The starting design was a nanobody modelled against a VapC45 PIN-like domain-containing protein from Micrococcales. Nothing here was made or tested; structures and outcomes alike were computed.

Target: MARGFAPVYFTDENALGLGKLLRRKGRDDVVYPGHESLPEVPLGTLDLDWMNVIGVRGYIVLTRDRRIRTRPAELLAYRENGIRSV

Starting nanobody, numbered sequentially: EVQLVESGGGLVQPGGSLRLSCAASGRTSSIAIEGWFRQAPGQEREFVALIDTDSDDADYSDSAKGRFTISRDNAKNTVYLQMNSLKPEDTGVYFCAAIDESPGLSMYWGQGTQVTVSS

The predicted pose of the binder on its target:
């Protein structure tokens, strides 16, 4: 399969350790709040604010897939911002 | 494709200890990271401890450092969380998680095991 546009993954601040461990393991396709490539998403950024940024950038969110189904406001925000998750 | 089954939760007094286990089955060969998240009522699920399945490099949340130890038995495809010096604020449902690299990332979750720290 051609690899013209490899996905980028995002871990939120509640899973910051996961993002950092993935990068230490050698992945360069994982970002998180406070990472230099996300100046718009410093540590402490509210969920609705980073969802807008992540949606525009087309990143895939880790760690929240199952939580969308139990929080109606978060589900709506995911849909409005076009958030993909795994 | 990957199934995770937690065990070892229960009721314990403050200062006590528990050891959680998470057995992985199915297509486990591409699992890159395993570990534990927890969720108290009304709270978001939060990271507790994670381990790299190749190197055994581990990370801990600030609340877990010094009290919890994550370890892995590769032969049994099982990860453990040794929880010592438990506090009431450690109460919650503890979920095993696995991150699969095939070649993108996917997450798998267990069903959760309840840990209650109370007098």
């Amino acid at each position: 399969m051609a690899r013209g546009f490899a996905p980028v993954y995002f871990t939120d601040e509640n899973a910051l350790g996961l993002g950092k461990l993935l990068r230490r393991k050698g992945r360069d396709d994982v970002v998180y709040p406070g990472h230099e490539s996300l100046p718009e998403v410093p540590l402490g950024t509210l969920d609705l604010d980073w969802m807008n940024v992540i949606g525009v950038r087309g990143y895939i969110v880790l760690t929240r897939d199952r939580r969308i189904r139990t929080r109606p406001a978060e589900l709506l925000a995911y849909r409005e911002n076009g958030i993909r998750s795994v | 494709e990957v199934q995770l089954v937690e065990s070892g939760g229960g009721l314990v007094q403050p200062g006590g200890s528990l050891r959680l286990s998470c057995a992985a089955s199915g297509r486990t060969s591409s699992i890159a990271i395993e570990g534990w998240f927890r969720q108290a009522p009304g709270q978001e699920r939060e990271f507790v401890a994670l381990i790299d399945t190749d190197s055994d490099d581990a990370d801990y949340s600030d609340s877990a450092k010094g009290r919890f130890t994550i370890s892995r038995d590769n032969a049994k495809n099982t990860v453990y969380l040794q929880m010592n010096s438990l506090k009431p604020e450690d109460t919650g449902v503890y979920f095993c998680a696995a991150i699969d690299e095939s070649p993108g990332l996917s997450m798998y979750w267990g069903q959760g095991t309840q840990v209650t720290v109370s007098s």

The binder's I33, L50, I99 and M107 gathered around L18 on a target helix. Its acidic D52 and D54 paired with target K25, D57 and D59 with R24, and E101 with R27. Binder L105 lay against the target's strands, while framework residues held the N14 and R64 loops.

## Step 1: S55→T + D57→E + S106→I

Predicted binding after these mutations was on par with the starting design, which remained the baseline. In CDR2, the longer E57 kept the salt bridge to target R24, and position 55 still had no steady partner. In CDR3, I106 lost serine's glancing contact with target V86.

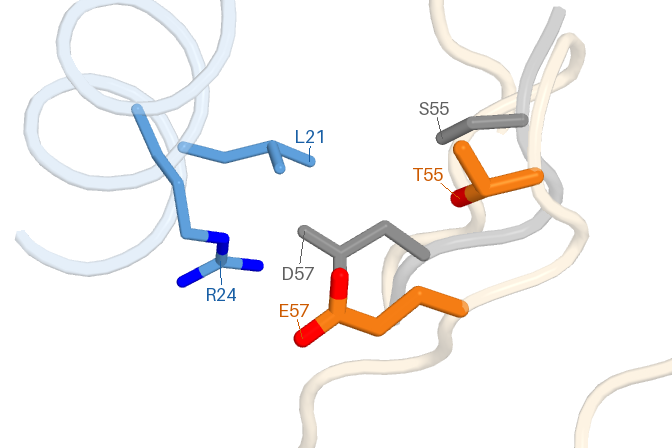
D57→E and S55→T near target L21 and R24, with old side chains gray, new ones orange and target residues blue. Each close-up shows one of several predicted models, with close polar atoms joined by dashes; the text counts only contacts that most of the models share.

## Step 2: L105→D

With this mutation, expected affinity fell sharply. The CDR3 leucine had rested against target Y9, R27 and L62, its backbone hydrogen-bonded to Y9. The variant could not be placed reliably, probably because burying a carboxylate in that largely hydrophobic site is costly.

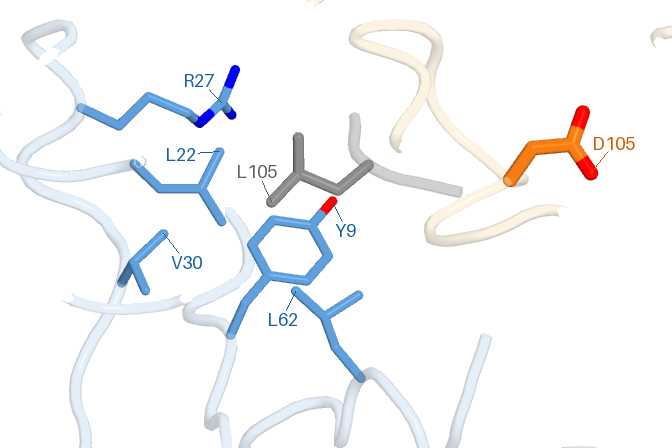
L105→D laid onto the earlier pose, among target Y9, R27 and L62.

## Step 3: S30→R + G104→V + S106→I

The computed verdict was an impaired binder. Position 30 in CDR1 still made no steady contact, V104 grazed target Y9 as glycine had, and I106 left target V86. Binder E101 lost its salt bridge to target R27, which instead hydrogen-bonded to the backbone of binder S102 and P103. That CDR3 rearrangement may explain the loss.

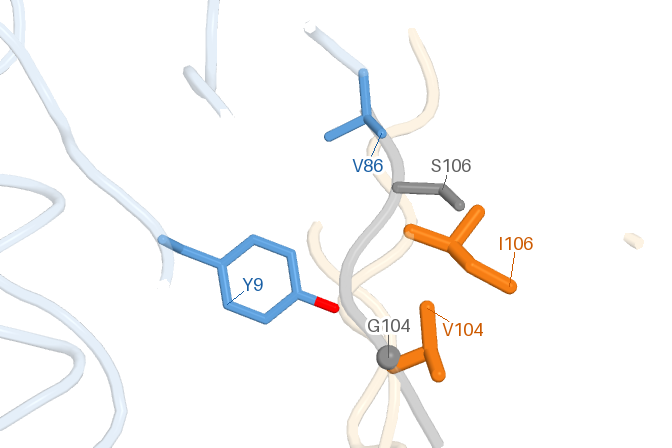
G104→V and S106→I beside target Y9 and V86.

## Step 4: D52→W + D54→Q + L105→W

In modelled binding, this variant was severely impaired, with no dependable pose. Both CDR2 charges facing target K25 were gone, and a bulky indole replaced the leucine against target Y9 and L62. Either change could have been responsible.

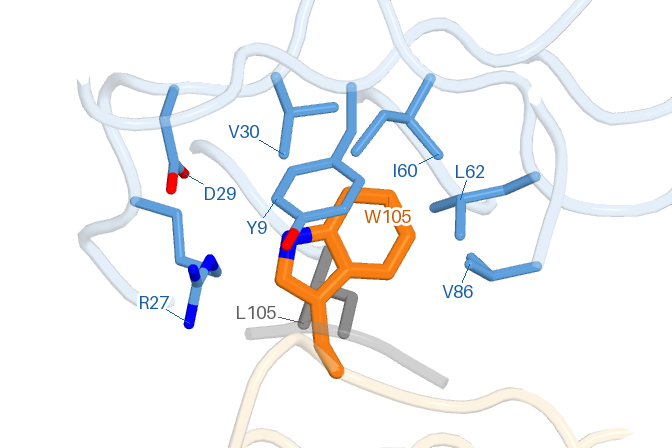
L105→W laid onto the earlier pose, near target Y9, R27, V30 and L62.

## Step 5: L105→F

Predicted binding after this single mutation was worse than the baseline's. The ring kept leucine's packing partners and also reached target L22 and V30, but the backbone hydrogen bond to target Y9 disappeared. The extra bulk seems to have displaced the main chain.

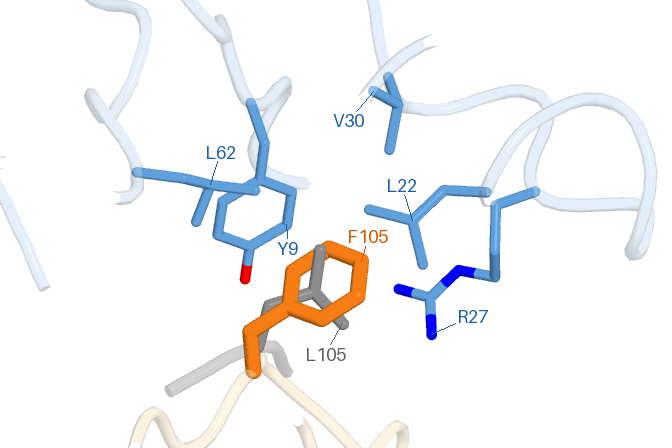
L105→F among target Y9, L22, R27, V30 and L62.

## Step 6: E101→N + G104→S + L105→G

With these CDR3 mutations, expected affinity dropped steeply, and no convincing pose emerged. They removed the charge that paired with target R27 and the side chain that lay against target Y9 and L62. Both losses plausibly mattered, though neither could be separated from the serine's effect.

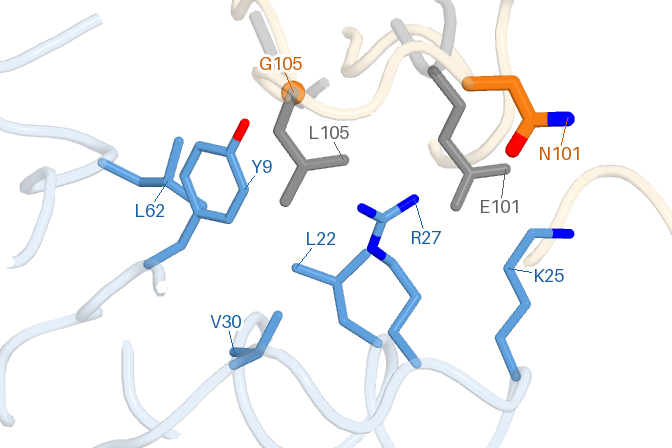
L105→G and E101→N laid onto the earlier pose, near target Y9, K25, R27 and L62.

## Step 7: D52→E + D54→E + S106→E

The prediction here was a weaker binder. E52 still lay against target K25, but neither it nor E54 kept the salt bridge, and binder D57 lost its bridge to target R24. E106 found no steady partner. Since CDR2's charge was unchanged, the shorter aspartates probably offered better geometry.

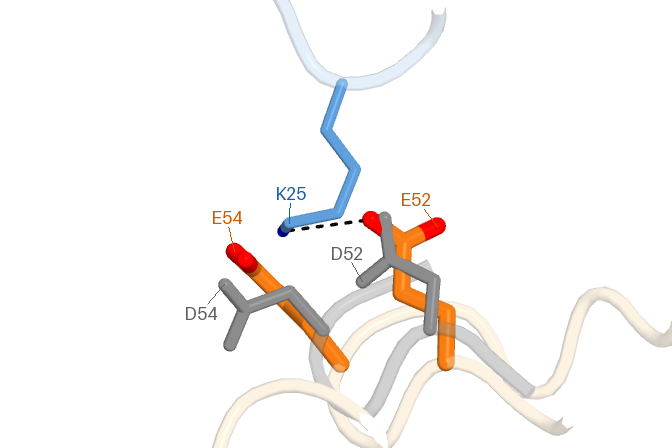
D52→E and D54→E around target K25.

## Step 8: I33→L + D59→E + I99→R

Modelled binding was badly impaired, leaving no trustworthy pose. I33 had covered target L18, L21 and L22, I99 had touched L18, and D59 had paired with R24. Arginine in that hydrophobic cluster was the likeliest culprit, although it was not tried alone.

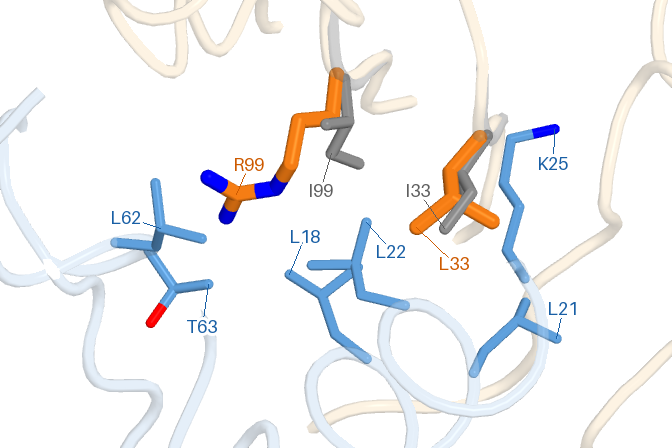
I33→L and I99→R laid onto the earlier pose, near target L18, L21, L22 and L62.

## Step 9: L50→I + D59→N + I99→T

Predicted binding was far worse than the baseline's. Positions 50 and 99, both facing target L18, became differently branched and more polar, respectively, while position 59 lost the charge that paired with target R24. The pose was too uncertain to show which mattered.

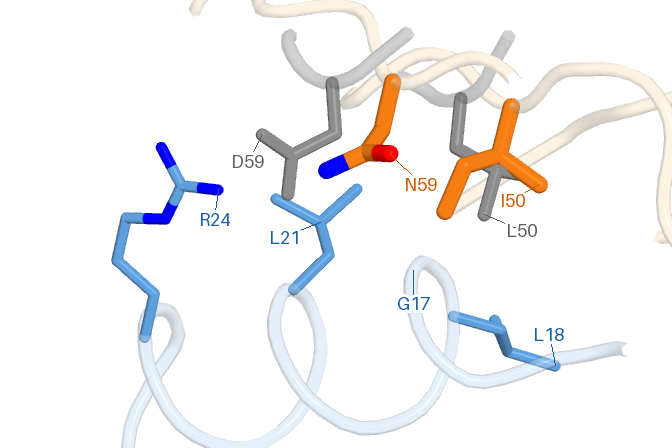
L50→I and D59→N near target G17, L18, L21 and R24.

## Step 10: D52→P + D54→Y + L105→F

With this combination, expected affinity fell a long way, and the binder had no reliable placement. The phenylalanine alone had done less harm, so replacing the aspartates that held target K25 probably added to the damage, through lost charge or a distorted CDR2.

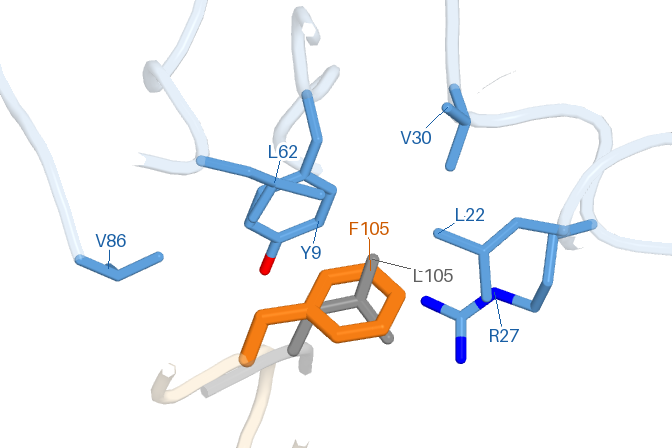
L105→F near target Y9, L22, R27, L62 and V86.

## Step 11: D54→L + A58→Y + I99→L

The computed verdict was an equivalent binder, so the starting design stayed the baseline. L54 gave up the salt bridge to target K25, while Y58 gained a backbone hydrogen bond to target R24 and L99 reached target L22 as well as L18. Gains and losses may have cancelled.

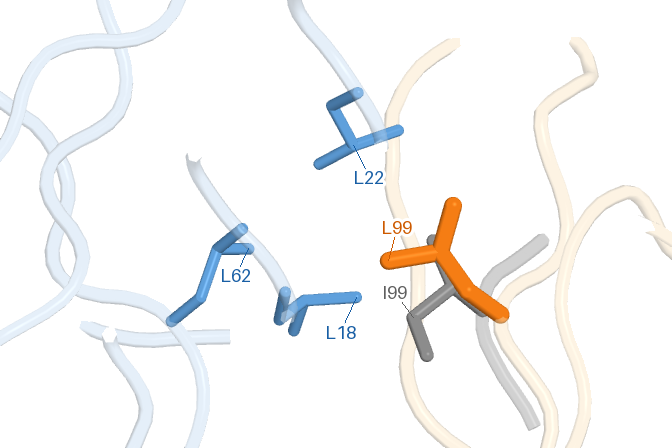
I99→L beside target L18, L22 and L62.

## Step 12: A32→G + D59→M + I99→V

Modelled binding improved, and this variant became the baseline. M59 traded the salt bridge to target R24 for packing along G17, K20 and L21, a helix surface suited to a flexible nonpolar chain. G32 replaced alanine's packing against target K25 with a backbone hydrogen bond, and V99 stayed on target L18. Elsewhere, binder E101 took over from D54 in pairing with target K25, and the backbone of binder A58 bonded to target R24. No single mutation could be credited.

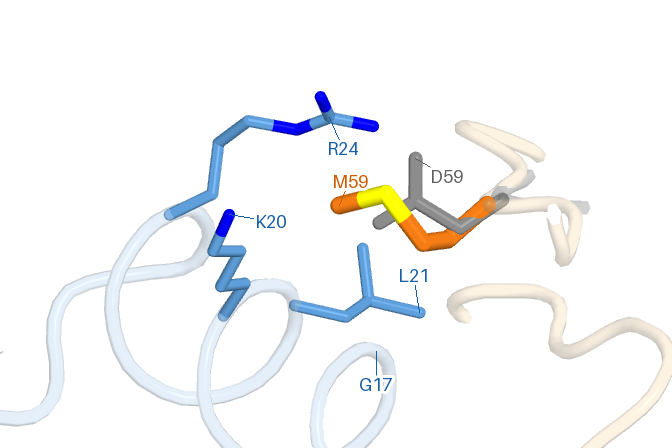
D59→M beside target G17, K20, L21 and R24.

## Step 13: L50→P

Predicted binding after this mutation was better than the new baseline's, and it too was carried forward. The CDR2 proline touched target L21 as well as leucine's partner, L18. Binder F37, F47 and D57 gained packing against target L18, L16 and L21, respectively, although binder W109 left target T63. The compact ring may have let the helix settle closer.

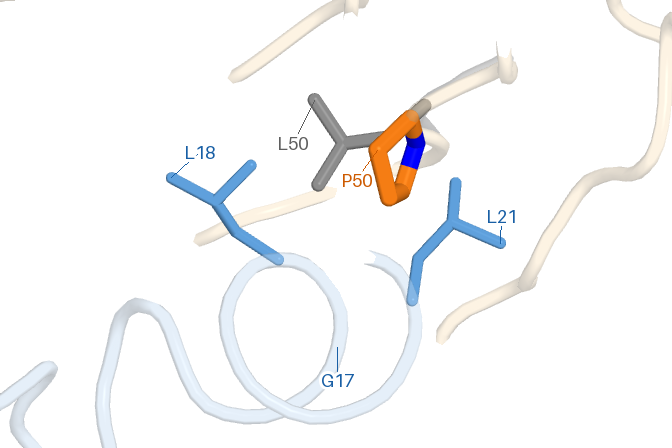
L50→P beside target G17, L18 and L21.

## Step 14: V99→P

With proline at this CDR3 position, expected affinity plunged, and no credible pose remained. Valine had packed against target L18. Proline is also nonpolar, so its constrained backbone and missing amide hydrogen were the more likely problem.

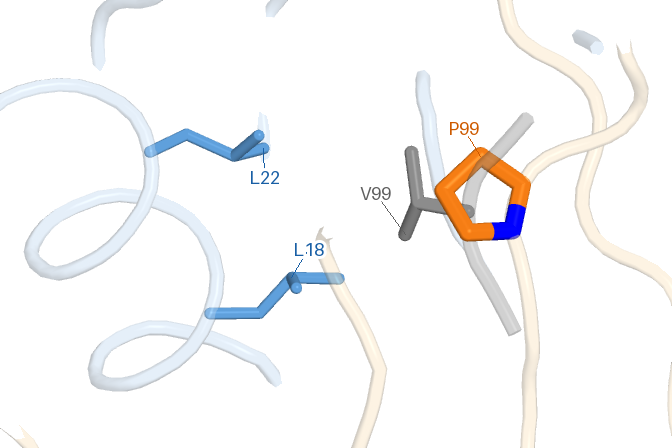
V99→P laid onto the earlier pose, near target L18 and L22.

## Step 15: G32→N + P50→M + I51→Y

The prediction was a poorer binder. N32 lost the backbone hydrogen bond to target K25, and its neighbour I33 came off target L18, L21 and L22. M50 kept proline's partners, while Y51, like isoleucine, only brushed target L21. The lost contacts suggested a shifted CDR1, without isolating the cause.

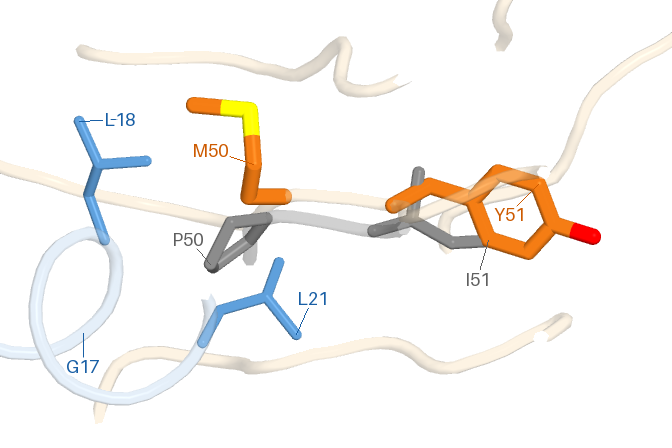
P50→M and I51→Y near target G17, L18 and L21.

## Step 16: G104→K

Modelled binding was essentially unchanged, and the mutation was not kept. Glycine had grazed target Y9, and lysine merely skimmed Y9 and P7, consistent with a position at the rim. Binder W109 moved from target R64 to T63.

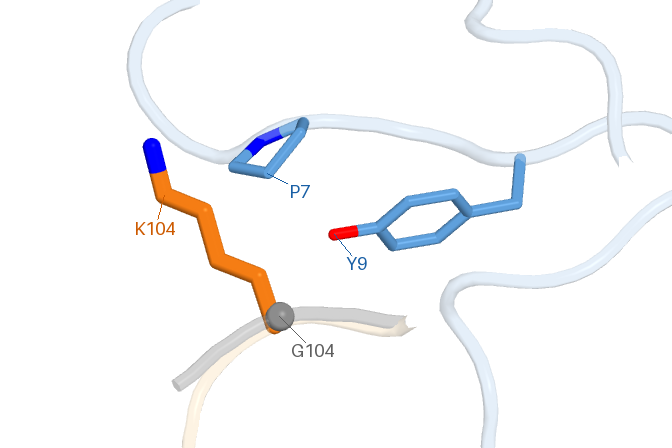
G104→K beside target P7 and Y9.

## The final design

The best design carried A32→G + L50→P + D59→M + I99→V. It was predicted to bind far better than the start, with moderate confidence in its interface.

Final sequence: EVQLVESGGGLVQPGGSLRLSCAASGRTSSIGIEGWFRQAPGQEREFVAPIDTDSDDAMYSDSAKGRFTISRDNAKNTVYLQMNSLKPEDTGVYFCAAVDESPGLSMYWGQGTQVTVSS

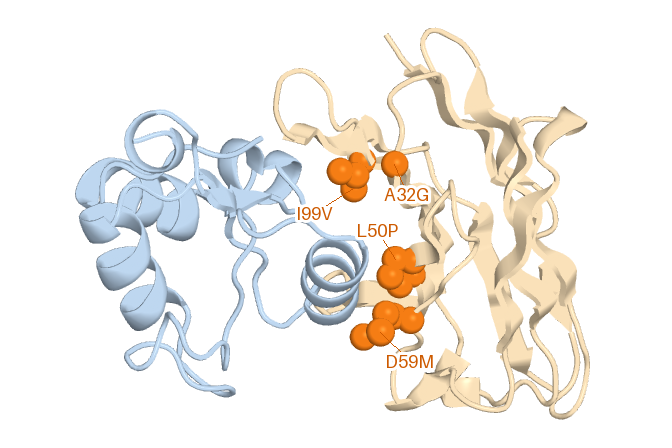
The final complex, with the target pale blue, the binder pale orange and side chains that differ from the start as orange spheres.

The predictions favored a nonpolar cover for the target helix around L18 and L21, supplied by binder I33, F37, V99 and M107, with a compact proline at 50 and a flexible methionine at 59. Around it they favored acids: a short aspartate at 52 for target K25, either acid at 57 for R24, and glutamate at 101 for K25 and R27. In the framework, binder E44 paired with target R64 and R71. Backbone hydrogen bonds from binder G32, F47, A58 and L105 completed the interface, and leucine fitted the target's Y9 and L62 site best of the residues tried.

They argued against charge or aromatic bulk at binder position 105 and proline at 99. Less directly, from combined mutations, they also discouraged polar residues at 99 and replacing D52 and D54 together.